# Side-chain swaps in a minibinder against a fibronectin type-III domain

The site poses a problem of mixed chemistry: aromatic and aliphatic side chains lie among charged ones, mostly on loops. A binder has to cover the nonpolar surfaces while leaving nearby charges and backbone groups either paired or in contact with water. The target is a fibronectin type-III domain-containing protein from Bacillaceae, possibly represented here by a single domain.

Target sequence: MASSVTDTTLSLTWDAVTYEAGIANYEVFRDGVSVGTSATNSFDESGLTADTEYVYQVKAIGSDGKESTLSAELSVTTASAV

Starting minibinder, 78 residues: SRKRVPFDAEVSYTDSDGRRRTARFRITAEGDPNDDSTLAITPIPLDDDDGDDDIQALGALIGSPEIERQAIEALAAS

This is the structural model for those sequences.
């Protein structure tokens, strides 16, 4: 889910999942492009364009090097500029 | 108050080969039904015919509004 949405920033959170080998981190995709990874179940974005829709997906990366499928798409629209 | 309630869920996903799959999980929802920010889920696969697909199906659970809604309903009903 998205929270703290402003005209240029937002925060993503998602439910942490468990995996037998352990989860090393999550990879975050914006509009199909990897924008970074996070060792926790959250990711902060900045420098976004106001009044713009972004589509996010997350992939879990196991400690054994295996990767999940991409999550369901989450559409987030930044706020209008103030 | 914090509660812990199991429920079963089925998810559909596209695996790494591009094939549509379904997976069933026993999900333990934990949290305070009055505070969604306390929600945690712990999925356990029910269709463990080939354990190599466990990580792939987890992607369908991440951030799923359907799974989150079911978990909150289960906590509230407990």

All structures and outcomes described here are model predictions, and none comes from an experiment. Each trial alters the template, meaning the best design so far, and is compared with it.

At the start, the binder's first helix sets Ile55 and Leu58 against target Tyr19, while its Asp52 forms a salt bridge with target Lys66 and its Gln56 hydrogen-bonds to target Thr69. Binder Ile62 covers a nonpolar patch around target Trp14 and Tyr26, and binder Ile41 and Glu68 lie by target Asp15.

## The third strand and first helix

Trial 1 makes I41M in the binder's third strand, and the variant is predicted to associate about as readily as the template. Methionine rests against target Asp15, as isoleucine does. Binder Pro43 gains contact with target Val17, but binder Gln56 loses a backbone hydrogen bond and Ile62 some packing. These changes may offset each other, and the template stays.

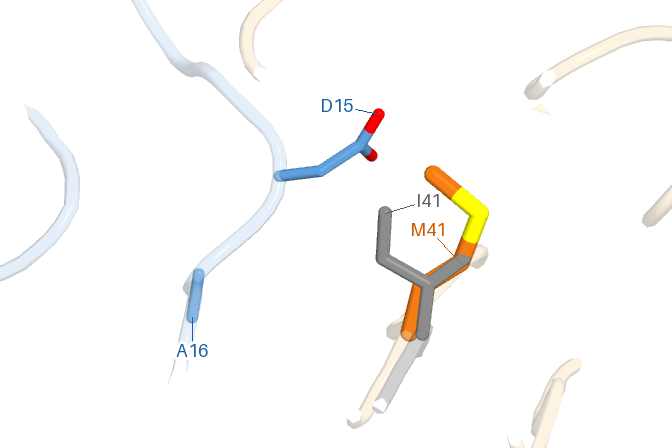
I41M beside target Asp15 and Ala16, with the old side chain gray, the new one orange and target residues blue. Each close-up shows one of several predicted models, with close polar atoms joined by dashes; the discussion ignores those that don't recur across predictions.

Trial 2 combines S16R+I41M+I55F, and the direction of predicted binding is steeply upward. In the first helix, Phe55 keeps isoleucine's contacts with target Tyr19, Lys66, Glu67 and Ser68 and also reaches Ile23, Ala60, Ile61 and Gly62. Binder Met41 now forms backbone hydrogen bonds with target Ala16 and Thr18, and binder Arg16, in a loop, grazes target Glu67. Binder Pro43 and Pro45 settle on target Val17 and Tyr19, although the Asp52 salt bridge and some Ile62 contacts disappear.

The aromatic ring plausibly fills space that isoleucine leaves empty, but the trial isolates no single swap. All three carry forward in the new template.

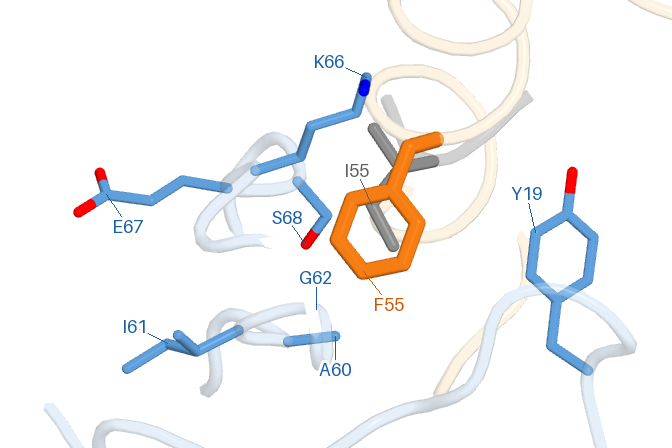
I55F among target Tyr19, Ala60, Ile61, Gly62, Lys66, Glu67 and Ser68.

If the binder is given L58I, as in trial 3, it is expected to bind worse. Both isomers contact target Tyr19 from the first helix, so the contacts do not explain the loss. Isoleucine branches closer to the backbone, which may suit this helical position less well.

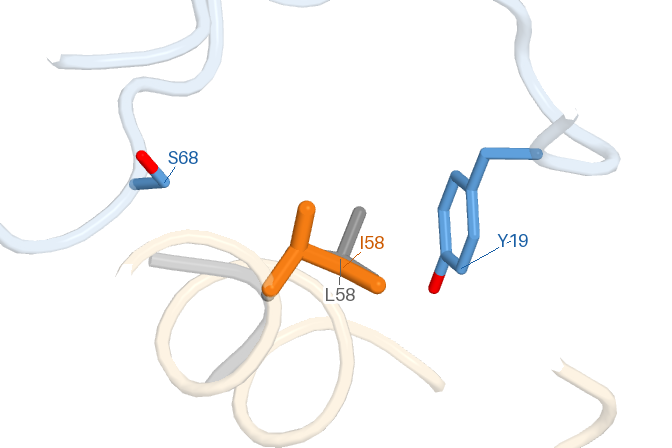
L58I near target Tyr19 and Ser68.

In trial 4, M41W seems to hurt predicted binding severely. The template's Met41 lies against target Asp15 and pairs its backbone with target Ala16 and Thr18, whereas the variant cannot be placed reliably on the target. A rigid indole may be too bulky to let the backbones approach.

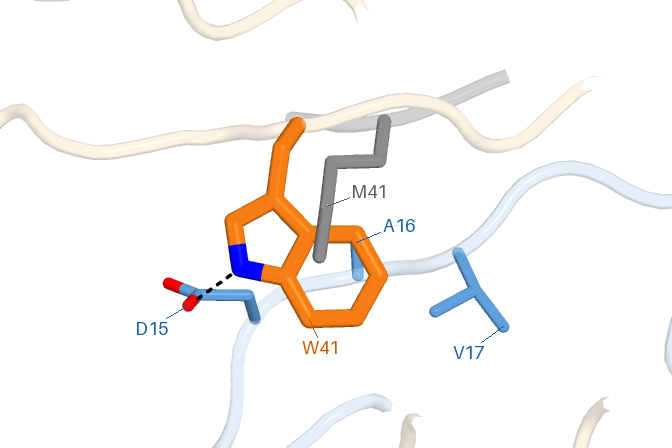
M41W with target Asp15, Ala16 and Val17.

## The loop and strands beside the helix

Trial 5 introduces L39H, and per the model, binding moves downward relative to the template. Leucine in this binder loop leans on target Asp15, while histidine only brushes Asp15 and Ala16. Binder Pro45 also loses target Tyr19, and binder Phe55 loses target Ile23, suggesting that the more polar ring shifts how the binder sits.

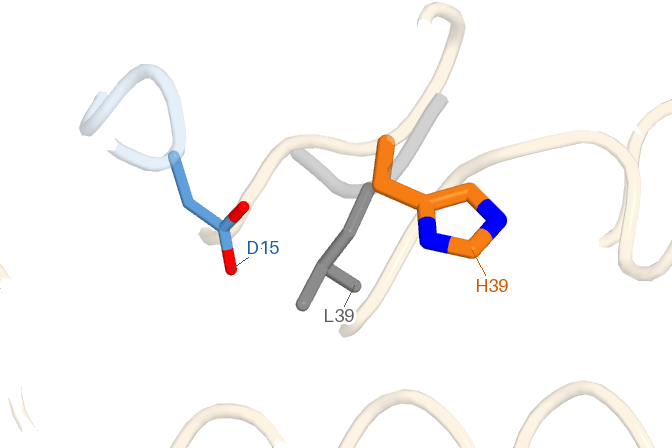
L39H next to target Asp15.

Trial 6 places Y13N in the binder's first strand, giving a variant predicted to associate far less readily. Tyr13 makes only glancing contact with target Thr69, yet with asparagine no dependable bound arrangement emerges. So slight a contact does not account for the drop, and the ring may instead support the binder's own fold.

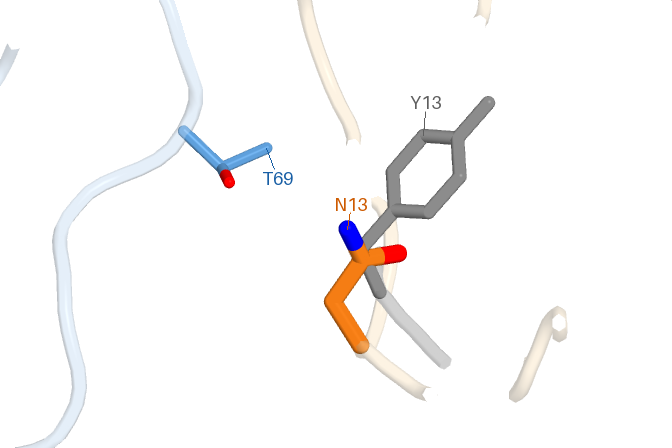
Y13N near target Thr69.

For Y13R, in trial 7, computed binding heads sharply downward. The light touch on target Thr69 again gives way to an uncertain complex. Since neither a short neutral side chain nor a long cationic one replaces tyrosine, its aromatic shape may be what matters.

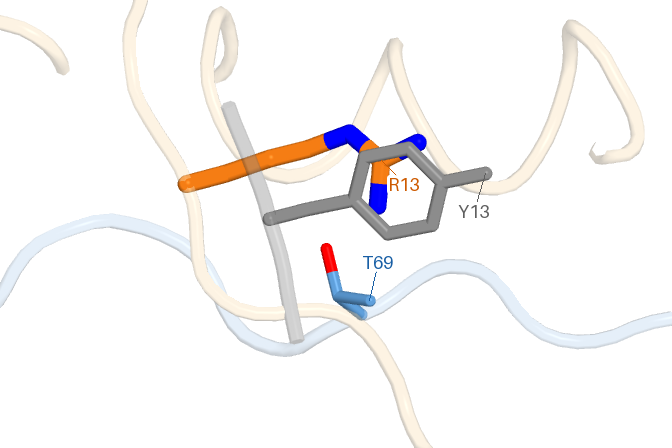
Y13R near target Thr69.

Given A40I+P43A+P45I in trial 8, the binder is expected to bind far worse. Along its third strand, Ile40 skims target Ala16 just as alanine does. Ala43 trades proline's contact with target Val17 for a backbone hydrogen bond to target Thr18, and Ile45 scarcely reaches target Tyr19, on which Pro45 rests. Binder Leu39 loses target Asp15, while binder Ile62 gains target Ser71. The prolines may supply both nonpolar surface and backbone restraint, though the three effects cannot be separated.

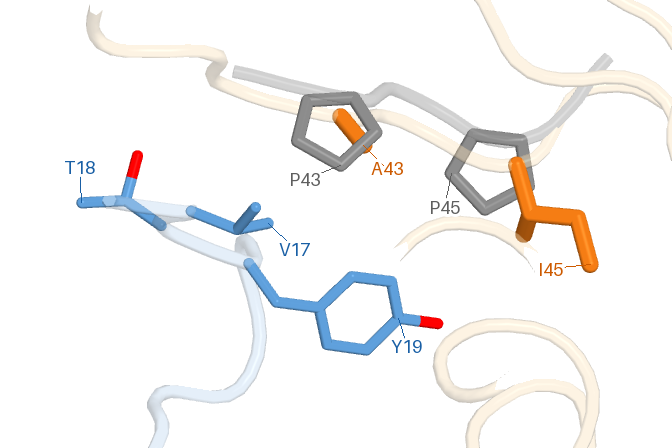
P43A+P45I along target Val17, Thr18 and Tyr19.

## Around target Tyr19

In trial 9, L58G appears very damaging to modelled binding. Leu58 contacts target Tyr19 in the template, while the glycine variant has no trustworthy placement. Glycine offers no side chain and tends to loosen helices, so this result, like L58I, suggests a need for a nonpolar residue that sits comfortably in a helix.

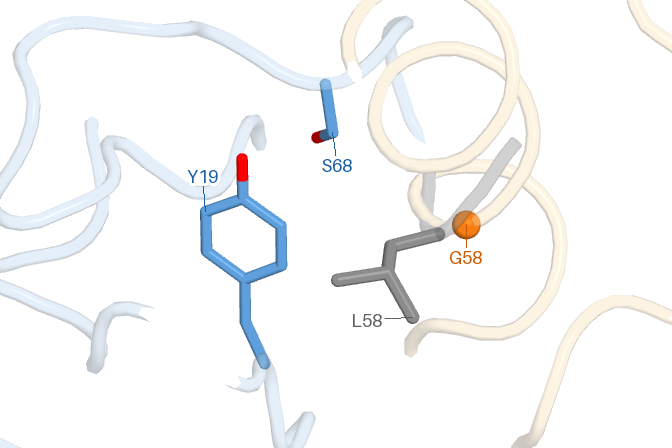
L58G near target Tyr19 and Ser68.

Trial 10 applies Y13E+D36E+F55Q, and the model puts binding far below that of the template. Beforehand, binder Tyr13 and loop residue Asp36 lightly touch target Thr69 and Asp15, respectively, and binder Phe55 is extensively engaged. Afterward, the complex is too uncertain for contacts to be read. Replacing two aromatic rings with polar groups is a plausible cause, but the earlier Tyr13 swaps caution against blaming F55Q alone.

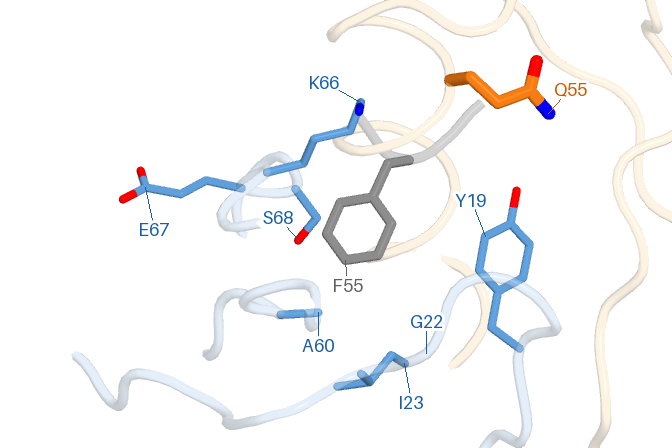
F55Q, with the variant laid onto the earlier design's pose, among target Tyr19, Gly22, Ile23, Ala60, Lys66, Glu67 and Ser68.

The D54Y variant of trial 11 is predicted to associate much less readily. Asp54, in the binder's first helix, only just meets target Tyr19, and with tyrosine the model finds no convincing binding geometry. The contacts offer no clear reason, although the ring might crowd the interface. The template remains the design from trial 2.

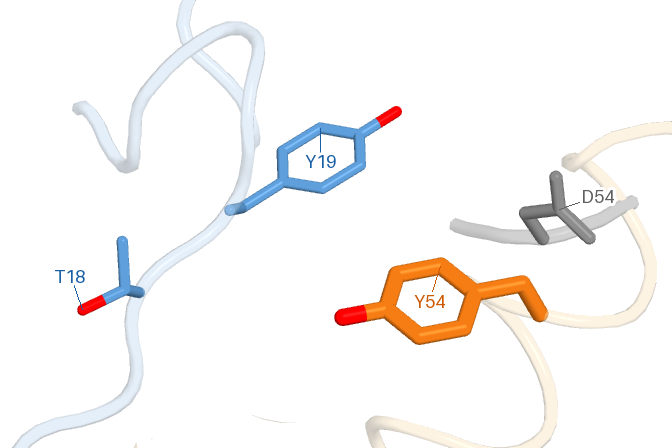
D54Y beside target Thr18 and Tyr19.

## Around target Asp15 and Lys66

Trial 12 makes E68R in the binder's second helix, and predicted binding goes upward. Glutamate holds a negative charge close to target Asp15, whereas arginine forms a salt bridge with it and also contacts target Met1. Exchanging repulsion for attraction is a reasonable explanation, and Arg68 enters the template.

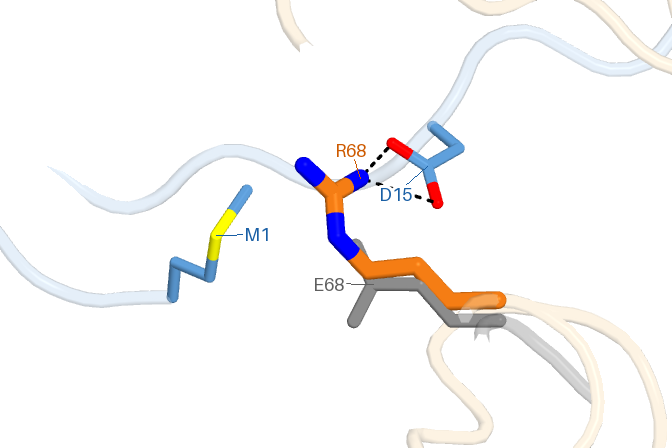
E68R with target Met1 and Asp15.

If the binder receives D52L, as in trial 13, the prediction is weaker binding. Asp52 in the first helix lies against target Lys66, but leucine finds no lasting partner. Binder Arg16 also loses a hydrogen bond to the backbone of target Glu67, although binder Thr42 gains contact with target Thr18. A carboxylate probably suits the neighboring lysine better than a hydrocarbon does.

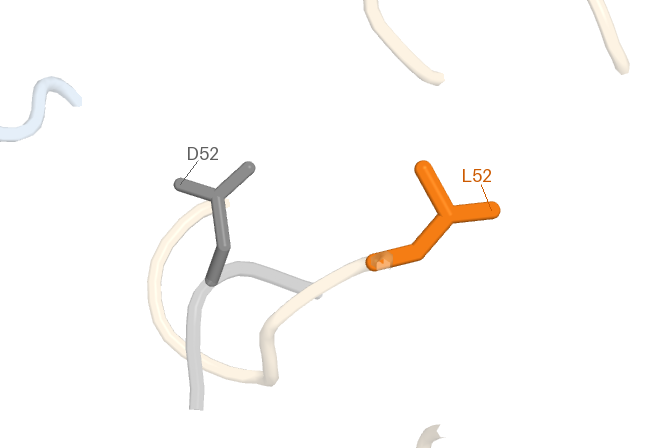
D52L, with the old binder laid onto the new pose and no target residue close enough to draw.

In trial 14, T14I+F55M+Q70R seems to cost a great deal of predicted binding. Binder position 14, in the first strand, grazes target Thr69 either way, and position 70, in the second helix, has no steady target contact before or after. Met55 keeps most of phenylalanine's partners but misses target Ile23 and Gly62. Binder Met41 loses its backbone hydrogen bonds and Leu39 its contact with target Asp15, despite added packing by binder Thr42 and Ile62. The ring may help seat the whole interface, though the other swaps could contribute.

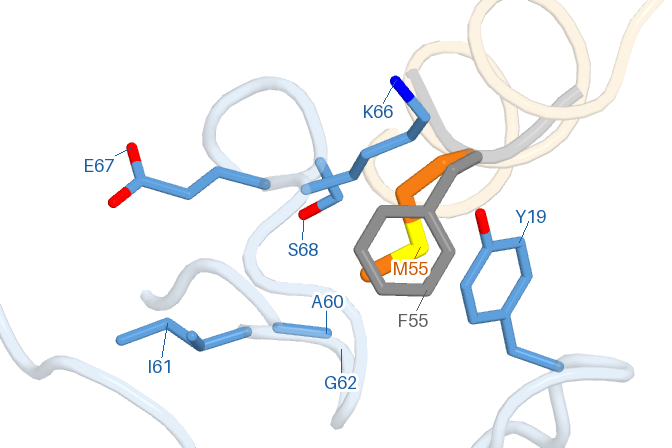
F55M among target Tyr19, Ala60, Ile61, Gly62, Lys66, Glu67 and Ser68.

Trial 15 introduces G51D in the first helix, and according to the model, binding rises. Glycine and aspartate both make only marginal contact with target Lys66, and binder Arg68 loses target Met1, so the contacts do not explain the gain. Longer-range attraction to the lysine or a steadier helix could be responsible. Asp51 joins the template.

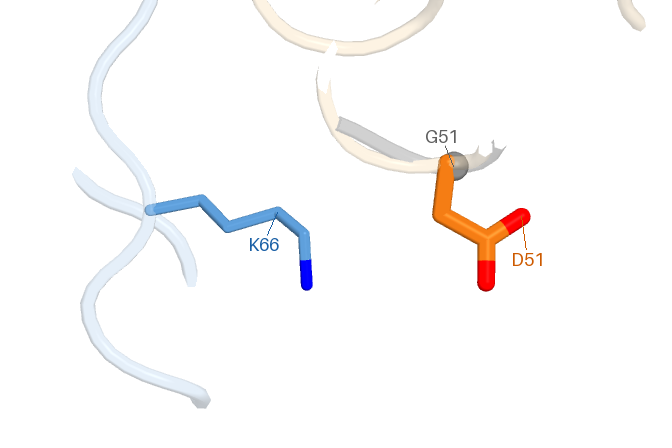
G51D near target Lys66.

The D36P variant in trial 16 is computed to associate about as readily as the template. Aspartate in this binder loop has no persistent target contact, and proline merely brushes target Asp15, consistent with a peripheral position. The swap is not kept.

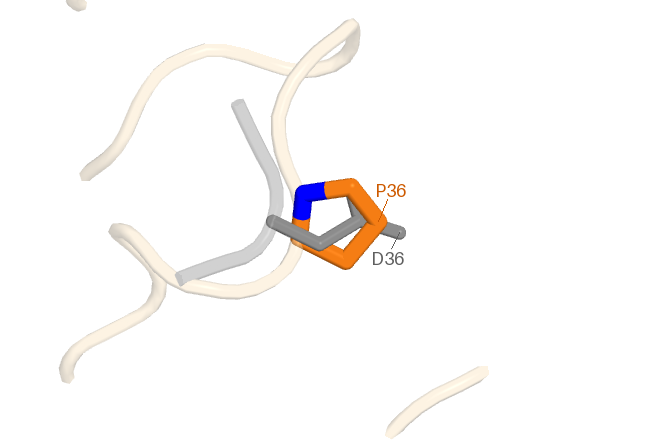
D36P, with no target residue close enough to draw.

For R68E, in trial 17, predicted binding shows no clear movement either way. Glutamate still touches target Asp15, but the salt bridge gives way to neighboring like charges. The contacts do not explain why undoing trial 12 costs so little; the benefit of arginine may depend on the rest of the binder, which now includes Asp51. The template keeps Arg68.

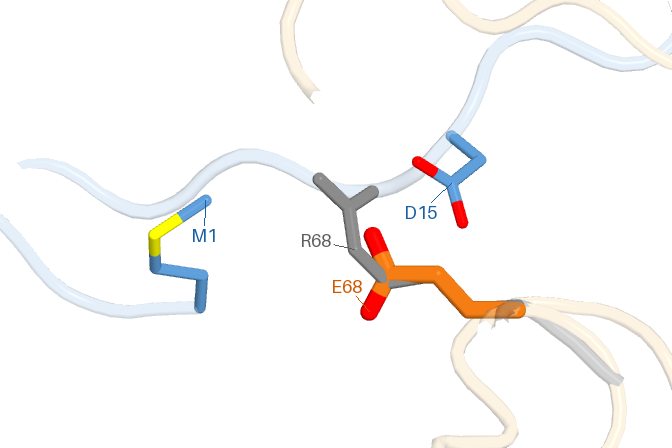
R68E with target Met1 and Asp15.

## The whole interface

The best design carries S16R+I41M+G51D+I55F+E68R. It is predicted to bind far better than the start, and its interface is modelled with confidence.

Final sequence: SRKRVPFDAEVSYTDRDGRRRTARFRITAEGDPNDDSTLAMTPIPLDDDDDDDDFQALGALIGSPEIRRQAIEALAAS

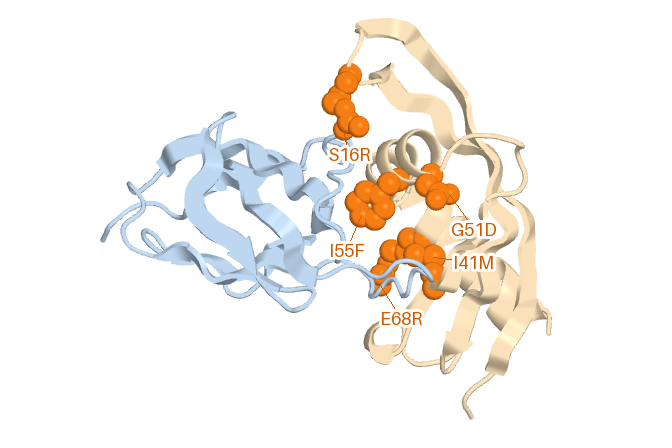
The final complex, with the target pale blue, the binder pale orange and side chains that differ from the start as orange spheres.

The predictions favor a nonpolar center on the binder: Phe55 in the space lined by target Tyr19, Ile23, Ala60 to Gly62 and Lys66 to Ser68, with Leu58 also against Tyr19. Alongside, they favor Leu39 by target Asp15, a flexible Met41 whose backbone pairs with target Ala16 and Thr18, and Pro43 and Pro45 on target Val17 and Tyr19. Support for Phe55 and the prolines comes from combined swaps, and I41M alone is neutral. Binder Gln56, bonded to target Thr69, and binder Ile62, on target Trp14 and Tyr26, also carry the interface but are never varied.

At the rim, the predictions favor acidic binder residues at 51 and 52 near target Lys66. Binder Arg68 opposite target Asp15 helps in one comparison but not the other, and binder Arg16, which bonds to the backbone of target Glu67, is never tested alone. In the binder, the predictions disfavor bulky aromatics at 41 and 54, histidine at 39, leucine at 52, isoleucine or glycine at 58, and loss of the ring at 55 or at 13, even though Tyr13 hardly meets the target.